Single substitutions in an antibody Fv against an HTH gntR-type domain-containing protein

The target was an HTH gntR-type domain-containing protein: MKIIINTSLMVPIYEQIVDQIKMLIRNGELKENDNLPSVRALAKELKISALTVKKAYDNLESEGFTVTVHGKGTYVAATNTELLLEEQKKELEADLEQAIQKGRRCGICDEDIKSLFELILEG

The starting Fv had a heavy chain (HC) and a light chain (LC), each numbered sequentially: VH: QITLKESGPTLVKPTQTLTLTCTFSGFSLSTDDVIVSWIRQPPGKALEWLASIHKDEPPKNNPSLKSRLTVTKDTSKNQVVLTMTNMDPVDTATYYCARIDERYEPTEGYDIWGQGTLVTVSS VL: DIQMTQSPSSLSTSVGDRVTITCRASQDILKWLAWYQQKPGKAPKLLIYAASKLQSGVASRFSGSGSGTDFTFTISSLQPEDVATYFCQQIFNDAQTFGQGTKLEIK

Co-folded model of the target and the binder:
């Protein structure tokens, strides 16, 4: 499992870990019942606090992406189509927001942004 | 036995730079998975987290204080040093150093505190 | 920035009473909440971490519950030595924040 931490981003390290593990699950590189590294092992590998990794793992588990088995570790949960679809919709929403912000910074009014979006949908 | 003790000036003039030292014993920031933080409390007010340092992770500073804060460590002396620039009377507070223990199961809280040092910022 | 709102701001009750203090986070912090006791002129003392886990050496009359945004701290039977200010704290994100505190007094 390859996680790349970028400390120059404005994104907290634990969120970077969460987002990258979600990506690996979505892409099939992490499969159902795959065992994640222990909190301590990943913290050592990434040279970060164990608390940061635990925070990431707690987030993944609360969202249903992983399951912790007492005494055995953290495993990728069974595929949930609804959860994966919801995550894809969140990514689309973020991409659209970013594009809209870019248009506004270029001085394009909201009505013209809307017209451009409708044109793209047709094409 | 684990101890932390704050040391430094107790009176600082406005615009001056405050330097506080946390000297600790019973653990090591070179080998132990712990977090040492600076936390202040203005008289009669809530606690405010200032900065945290870990053996591997980059230091973290309270964003509301921006570049006023620098936290460094001297692992050979078992010390963590807080530097806070451009002091103002509103910065009058008791300054604590405190520890989060991550050596075993992380305790998600500050389990050991120094006694605190009152720093008064006045002409 | 995650805001922590405590309620009530002060509380006066009798020895033996059950005390309940609440803490609300402005966003979901899962279970990443701690409770502290602070007596005048002293450093805070950790009572509860991970919302519900009792710190070693802390009396069993103290407890915590909740997750997400709503958290509760309870003293099952108030003792005279429990007169203090109680603070919640989130350490969910890098910018840790504390509640403003609840002053607990005895009638």
């Amino acid at each position: 499992m390859k996680i790349i931490i970028n400390t120059s981003l404005m994104v907290p390290i634990y969120e970077q870990i969460v987002d990258q593990i979600k990506m690996l699950i979505r892409n099939g590189e992490l499969k159902e019942n795959d065992n994640l590294p222990s909190v301590r092992a990943l913290a050592k590998e990434l040279k970060i606090s164990a608390l940061t990794v635990k925070k990431a793992y707690d987030n993944l588990e609360s969202e249903g992406f992983t399951v912790t088995v007492h005494g055995k570790g953290t495993y990728v949960a069974a595929t949930n189509t609804e959860l994966l679809l919801e995550e894809q919709k969140k990514e689309l929403e973020a991409d659209l927001e970013q594009a809209i912000q870019k248009g506004r910074r270029c001085g394009i009014c909201d009505e013209d942004i809307k017209s451009l979006f409708e044109l793209i949908l047709e094409g | 036995q684990i101890t932390l003790k704050e040391s430094g000036p107790t009176l600082v003039k406005p615009t001056q730079t405050l330097t506080l030292t946390c000297t600790f014993s019973g653990f090591s920031l070179s080998t132990d998975d712990v977090i040492v933080s600076w936390i202040r409390q203005p008289p009669g007010k809530a606690l405010e987290w200032l900065a945290s340092i870990h053996k591997d992770e980059p230091p973290k500073n309270n964003p509301s204080l921006k570049s006023r804060l620098t936290v460094t460590k001297d692992t050979s002396k078992n010390q963590v040093v807080l530097t806070m620039t451009n002091m103002d009377p509103v910065d009058t507070a008791t300054y604590y150093c405190a520890r989060i223990d991550e050596r075993y199961e992380p305790t998600e809280g500050y389990d050991i505190w120094g006694q605190g040092t009152l720093v008064t910022v006045s002409s | 920035d995650i805001q922590m709102t405590q309620s009530p701001s002060s509380l006066s009750t009798s020895v033996g009473d059950r005390v309940t203090i609440t803490c609300r986070a402005s966003q979901d912090i899962l279970k990443w909440l701690a409770w502290y006791q602070q007596k005048p002129g002293k450093a805070p003392k950790l009572l509860i971490y991970a919302a519900s886990k009792l710190q070693s050496g802390v009396a069993s009359r103290f407890s915590g519950s909740g997750s997400g945004t709503d958290f509760t701290f309870t003293i099952s039977s108030l003792q005279p030595e429990d007169v203090a200010t109680y603070f919640c704290q989130q350490i969910f994100n890098d910018a840790q924040t504390f509640g403003q505190g609840t002053k607990l007094e005895i009638k």

All structures and binding outcomes were predicted from modeled interfaces, and none was measured.

The first candidate, LC W32E, was predicted to bind the target far worse than the starting Fv, which remained the parent (the best design so far). In CDR-L1, the tryptophan lay against target L51, K54, K55 and D58 and hydrogen-bonded to D58. The glutamate variant could not be placed reliably on the target. It probably lacked the broad surface needed to cover this helix, and its charge may have been repelled by target D58.

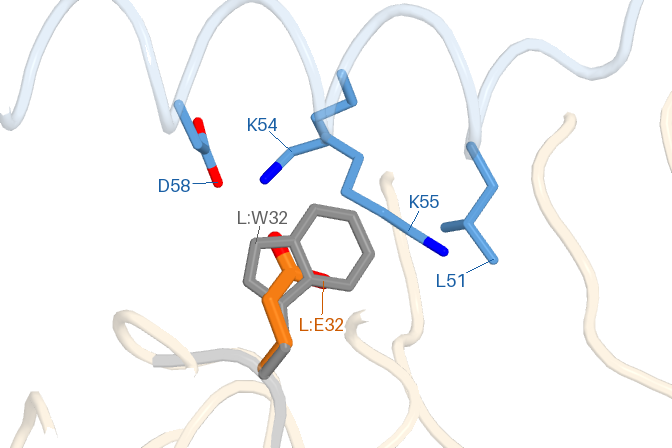
LC W32E is overlaid on the parent's pose, with the old side chain in gray, the new one in orange, and target L51, K54, K55 and D58 in blue. Here and below, any dashes link polar atoms that lie close in one sampled model; the text goes by what most predictions agree on, which may be fewer bonds.

HC P58L left the predicted affinity about equal to that of the parent, which was retained. The CDR-H2 proline rested against target loop residue T7, whereas leucine only grazed it, suggesting that close contact there mattered little.

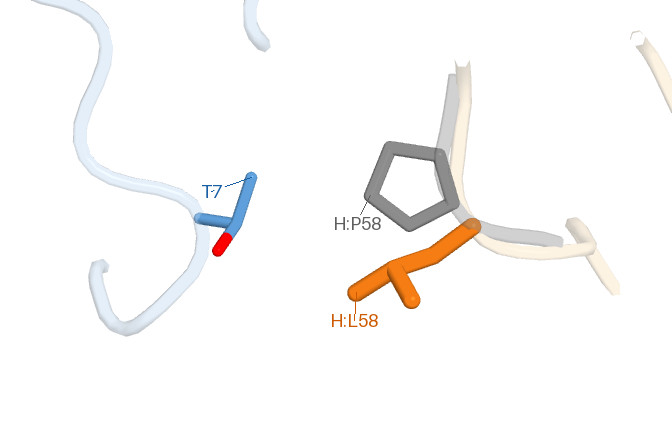
HC P58L is shown beside target T7.

The computed outcome of HC E57S was a large loss in binding. This CDR-H2 glutamate contacted target I13, I48 and S49 and formed hydrogen bonds with T52 and the S49 backbone. No dependable complex emerged with serine, which was probably too short to reach the same partners.

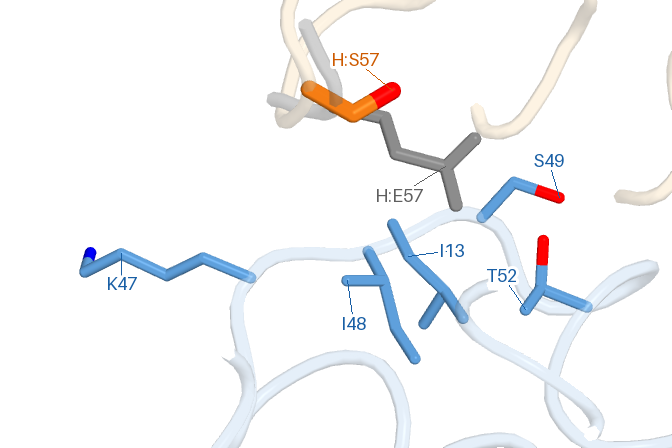
HC E57S is overlaid on the parent's pose near target I13, K47, I48, S49 and T52.

HC P59K was predicted to be favorable for binding, and this candidate became the parent. Neither proline nor lysine made lasting contact with the target from this CDR-H2 position, but in CDR-H3, HC E102 gained packing against target S49 and HC P106 against target L51. The benefit therefore appeared indirect, perhaps because removing a rigid proline let the binding loops settle differently.

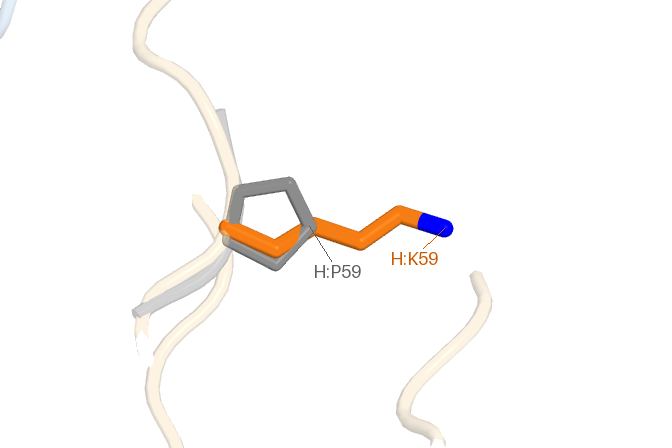
HC P59K is shown with no target residue close enough to be drawn.

With LC W32L, the Fv was expected to bind far worse than the new parent, and the substitution was discarded. The tryptophan's contacts with the target helix gave way to an uncertain binding geometry. Leucine is hydrophobic but has neither a flat ring nor a side-chain hydrogen-bond donor. Glutamate also lacks both, so the two results suggested a need for the indole itself.

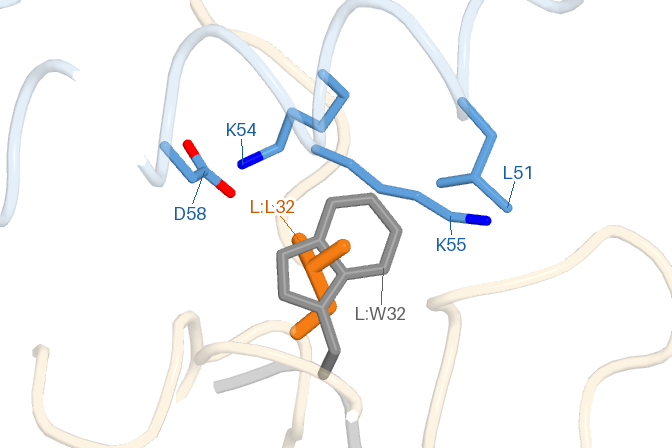
LC W32L is shown with target L51, K54, K55 and D58.

HC E105L rendered the Fv a much weaker predicted binder than the parent. The CDR-H3 glutamate only brushed target R40, yet the leucine variant had no well-defined placement. So slight a contact did not explain the loss, although the acidic side chain may have supported the loop's shape or its attraction to nearby positive charge.

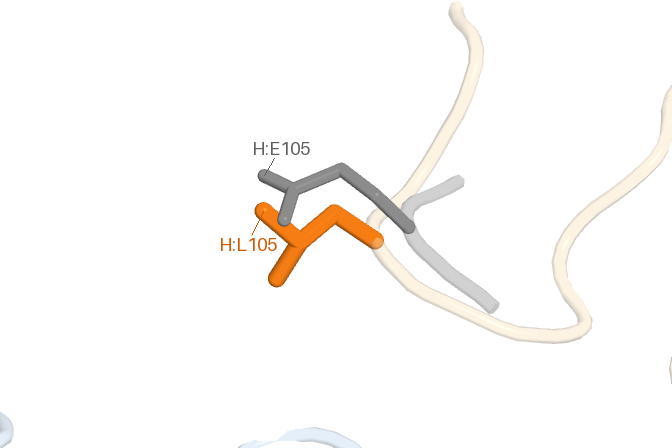
HC E105L is overlaid on the parent's pose, with no target residue close enough to be drawn.

For HC T107G, the modeled result was a large drop in target engagement. The threonine, also in CDR-H3, made marginal contact with target L51, and the glycine variant yielded no trustworthy complex. Direct contacts again offered little explanation. Glycine may have made the loop too flexible to hold its neighbors in position.

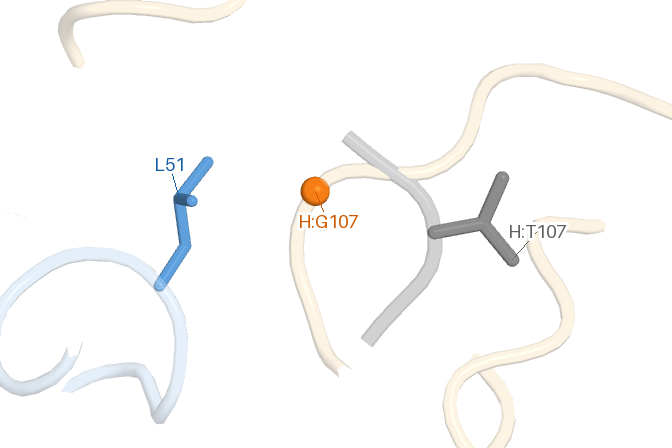
HC T107G is shown beside target L51.

LC L30F was computed to be unfavorable relative to the parent. The CDR-L1 leucine sat against target D58, N59 and S62. Phenylalanine kept N59 and S62 but lost D58, while LC F92 gained packing against target K55. The branched leucine seemed to fit this stretch of helix better than a larger, flat ring.

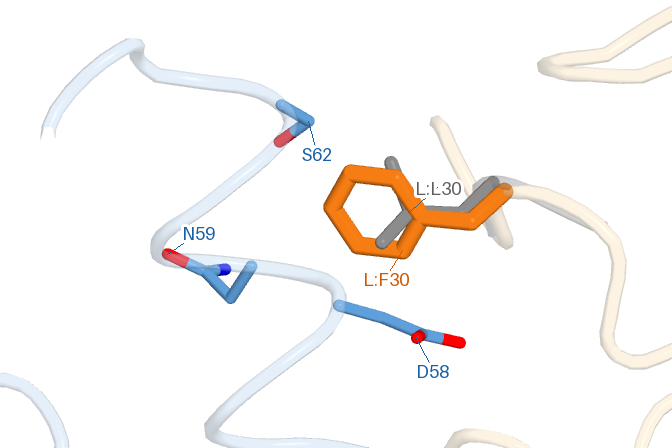
LC L30F is shown with target D58, N59 and S62.

The candidate carrying LC I91G was predicted to bind worse than the parent. The backbone at this CDR-L3 position still hydrogen-bonded to target K55, but LC F92 lost its own backbone bond to K55, and HC E108 lost its salt bridge with target K54. A new hydrogen bond from HC E57 to target S49 and new packing of HC P106 against target A50 and K54 did not compensate. The isoleucine side chain may have braced the surrounding loops.

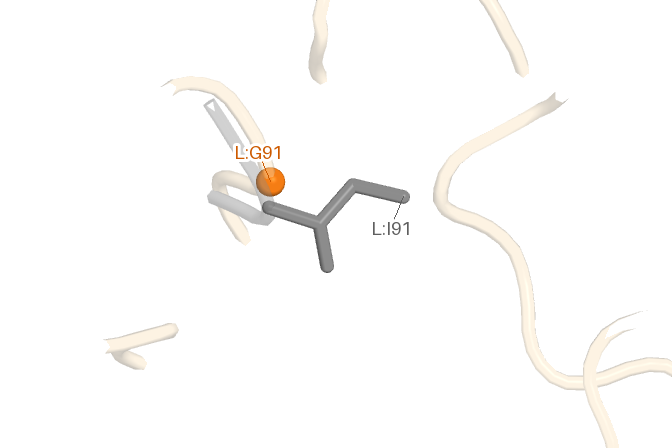
LC I91G is shown with no target residue close enough to be drawn.

HC E108Q made the expected affinity far lower than the parent's. The CDR-H3 glutamate lay along target K54 and formed a salt bridge with it, whereas the glutamine variant could not be positioned with confidence. Because glutamine is similar in size but neutral, the missing charge was the likely cause.

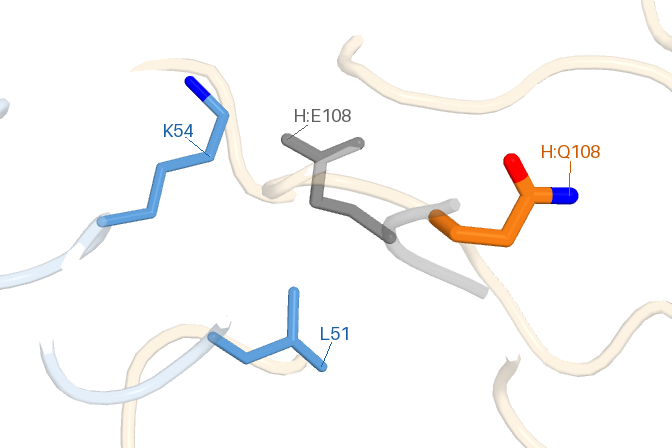
HC E108Q is overlaid on the parent's pose near target L51 and K54.

The predicted outcome of HC E102W was a large loss in binding. This CDR-H3 glutamate fitted against target S49, A50 and L51 at the start of a helix, hydrogen-bonding to S49 and to the backbone of A50 and L51. Its own backbone bonded to target R40. Tryptophan gave no reliable binding geometry, plausibly because it was too bulky for the space.

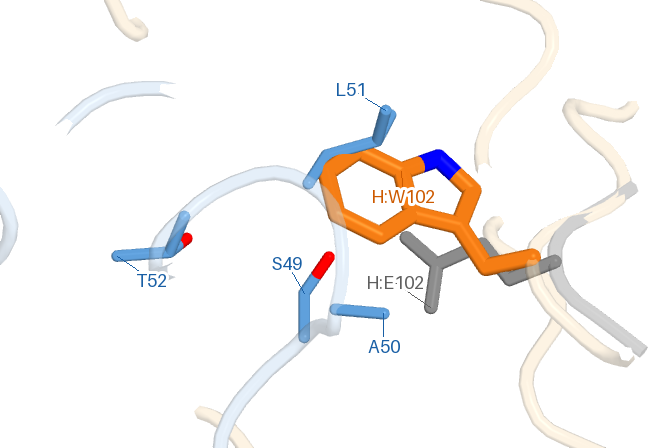
HC E102W is overlaid on the parent's pose near target S49, A50, L51 and T52.

HC E57Q was modeled as unfavorable for binding. Glutamine preserved the hydrogen bonds to target T52 and the S49 backbone, along with the I48 contact, but no longer met I13. The loss was milder than with serine, suggesting that side-chain length supplied part of the fit and the carboxylate added to it.

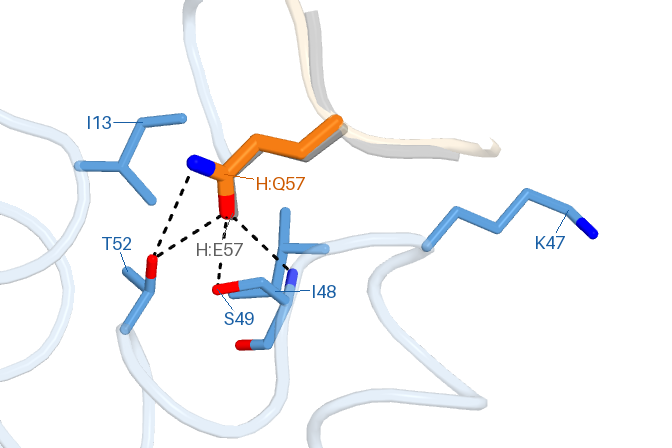
HC E57Q is shown with target I13, K47, I48, S49 and T52.

With HC E105Y, the Fv was predicted to bind far worse than the parent. The glutamate's glancing contact with target R40 was replaced by an uncertain placement of the whole Fv. The contacts left this unexplained, but the similar results for tyrosine and leucine suggested that the position favored an acidic side chain over a more hydrophobic one.

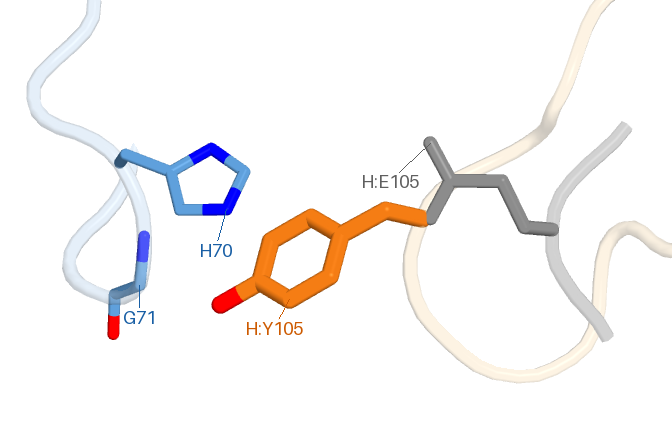
HC E105Y is shown with target H70 and G71.

HC E57R rendered the predicted binding much weaker, and the parent still carried only HC P59K. No credible complex was obtained to replace the glutamate's contacts with target I13, I48, S49 and T52. Arginine is longer, is positively charged and donates hydrogen bonds. Together with serine and glutamine, it pointed to a site suited to an acceptor of glutamate's length.

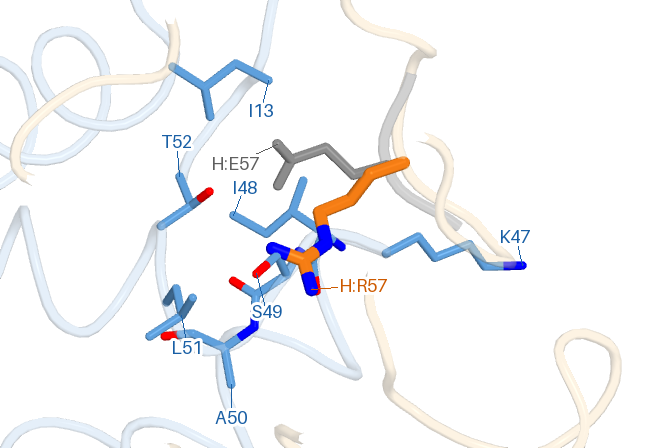
HC E57R is overlaid on the parent's pose near target I13 and K47 through T52.

The computed outcome of HC E102A was an improvement in binding, and the substitution was kept. Alanine gave up the glutamate's hydrogen bonds and only skimmed target S49, A50 and L51. HC D33 in CDR-H1 left its salt bridge with target R40, settled against S49, and hydrogen-bonded to S49 and the A50 backbone. The backbones of HC R103 and Y104 also lost their bonds to target R40. The small side chain apparently made room for HC D33 to take over at the start of the helix, consistent with the crowding inferred for tryptophan.

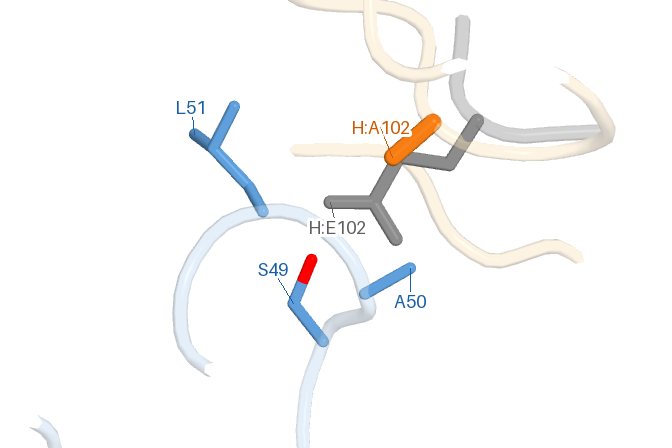
HC E102A is shown with target S49, A50 and L51.

The best design overall, HC P59K + HC E102A, was predicted to bind far better than the starting Fv: VH: QITLKESGPTLVKPTQTLTLTCTFSGFSLSTDDVIVSWIRQPPGKALEWLASIHKDEPKKNNPSLKSRLTVTKDTSKNQVVLTMTNMDPVDTATYYCARIDARYEPTEGYDIWGQGTLVTVSS VL: DIQMTQSPSSLSTSVGDRVTITCRASQDILKWLAWYQQKPGKAPKLLIYAASKLQSGVASRFSGSGSGTDFTFTISSLQPEDVATYFCQQIFNDAQTFGQGTKLEIK

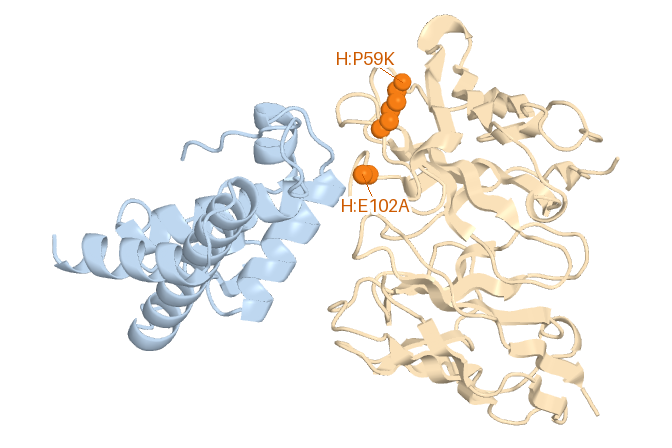
The final complex is shown with the target in pale blue, the Fv in pale orange, and the side chains of HC P59K + HC E102A as orange spheres.

Overall, the predictions favored a binder that covered the target's helical surface from A50 to S62 and offered hydrogen-bond acceptors around S49. The interface appeared to depend on an indole at LC 32, a negative charge at HC 108 facing target K54, and a glutamate at HC 57 reaching target S49 and T52. Branched aliphatic residues were preferred at LC 30 and LC 91, lysine over proline at HC 59, and a small residue at HC 102, which left HC D33 room to engage the target. HC 58 tolerated either proline or leucine.

The predictions disfavored bulk at HC 102, phenylalanine at LC 30, loss of the ring at LC 32, and removal of the charge at HC 57 or HC 108. They also argued against hydrophobic replacements for HC E105 and against glycine at HC 107 or LC 91, even though the original side chains there made little direct contact with the target.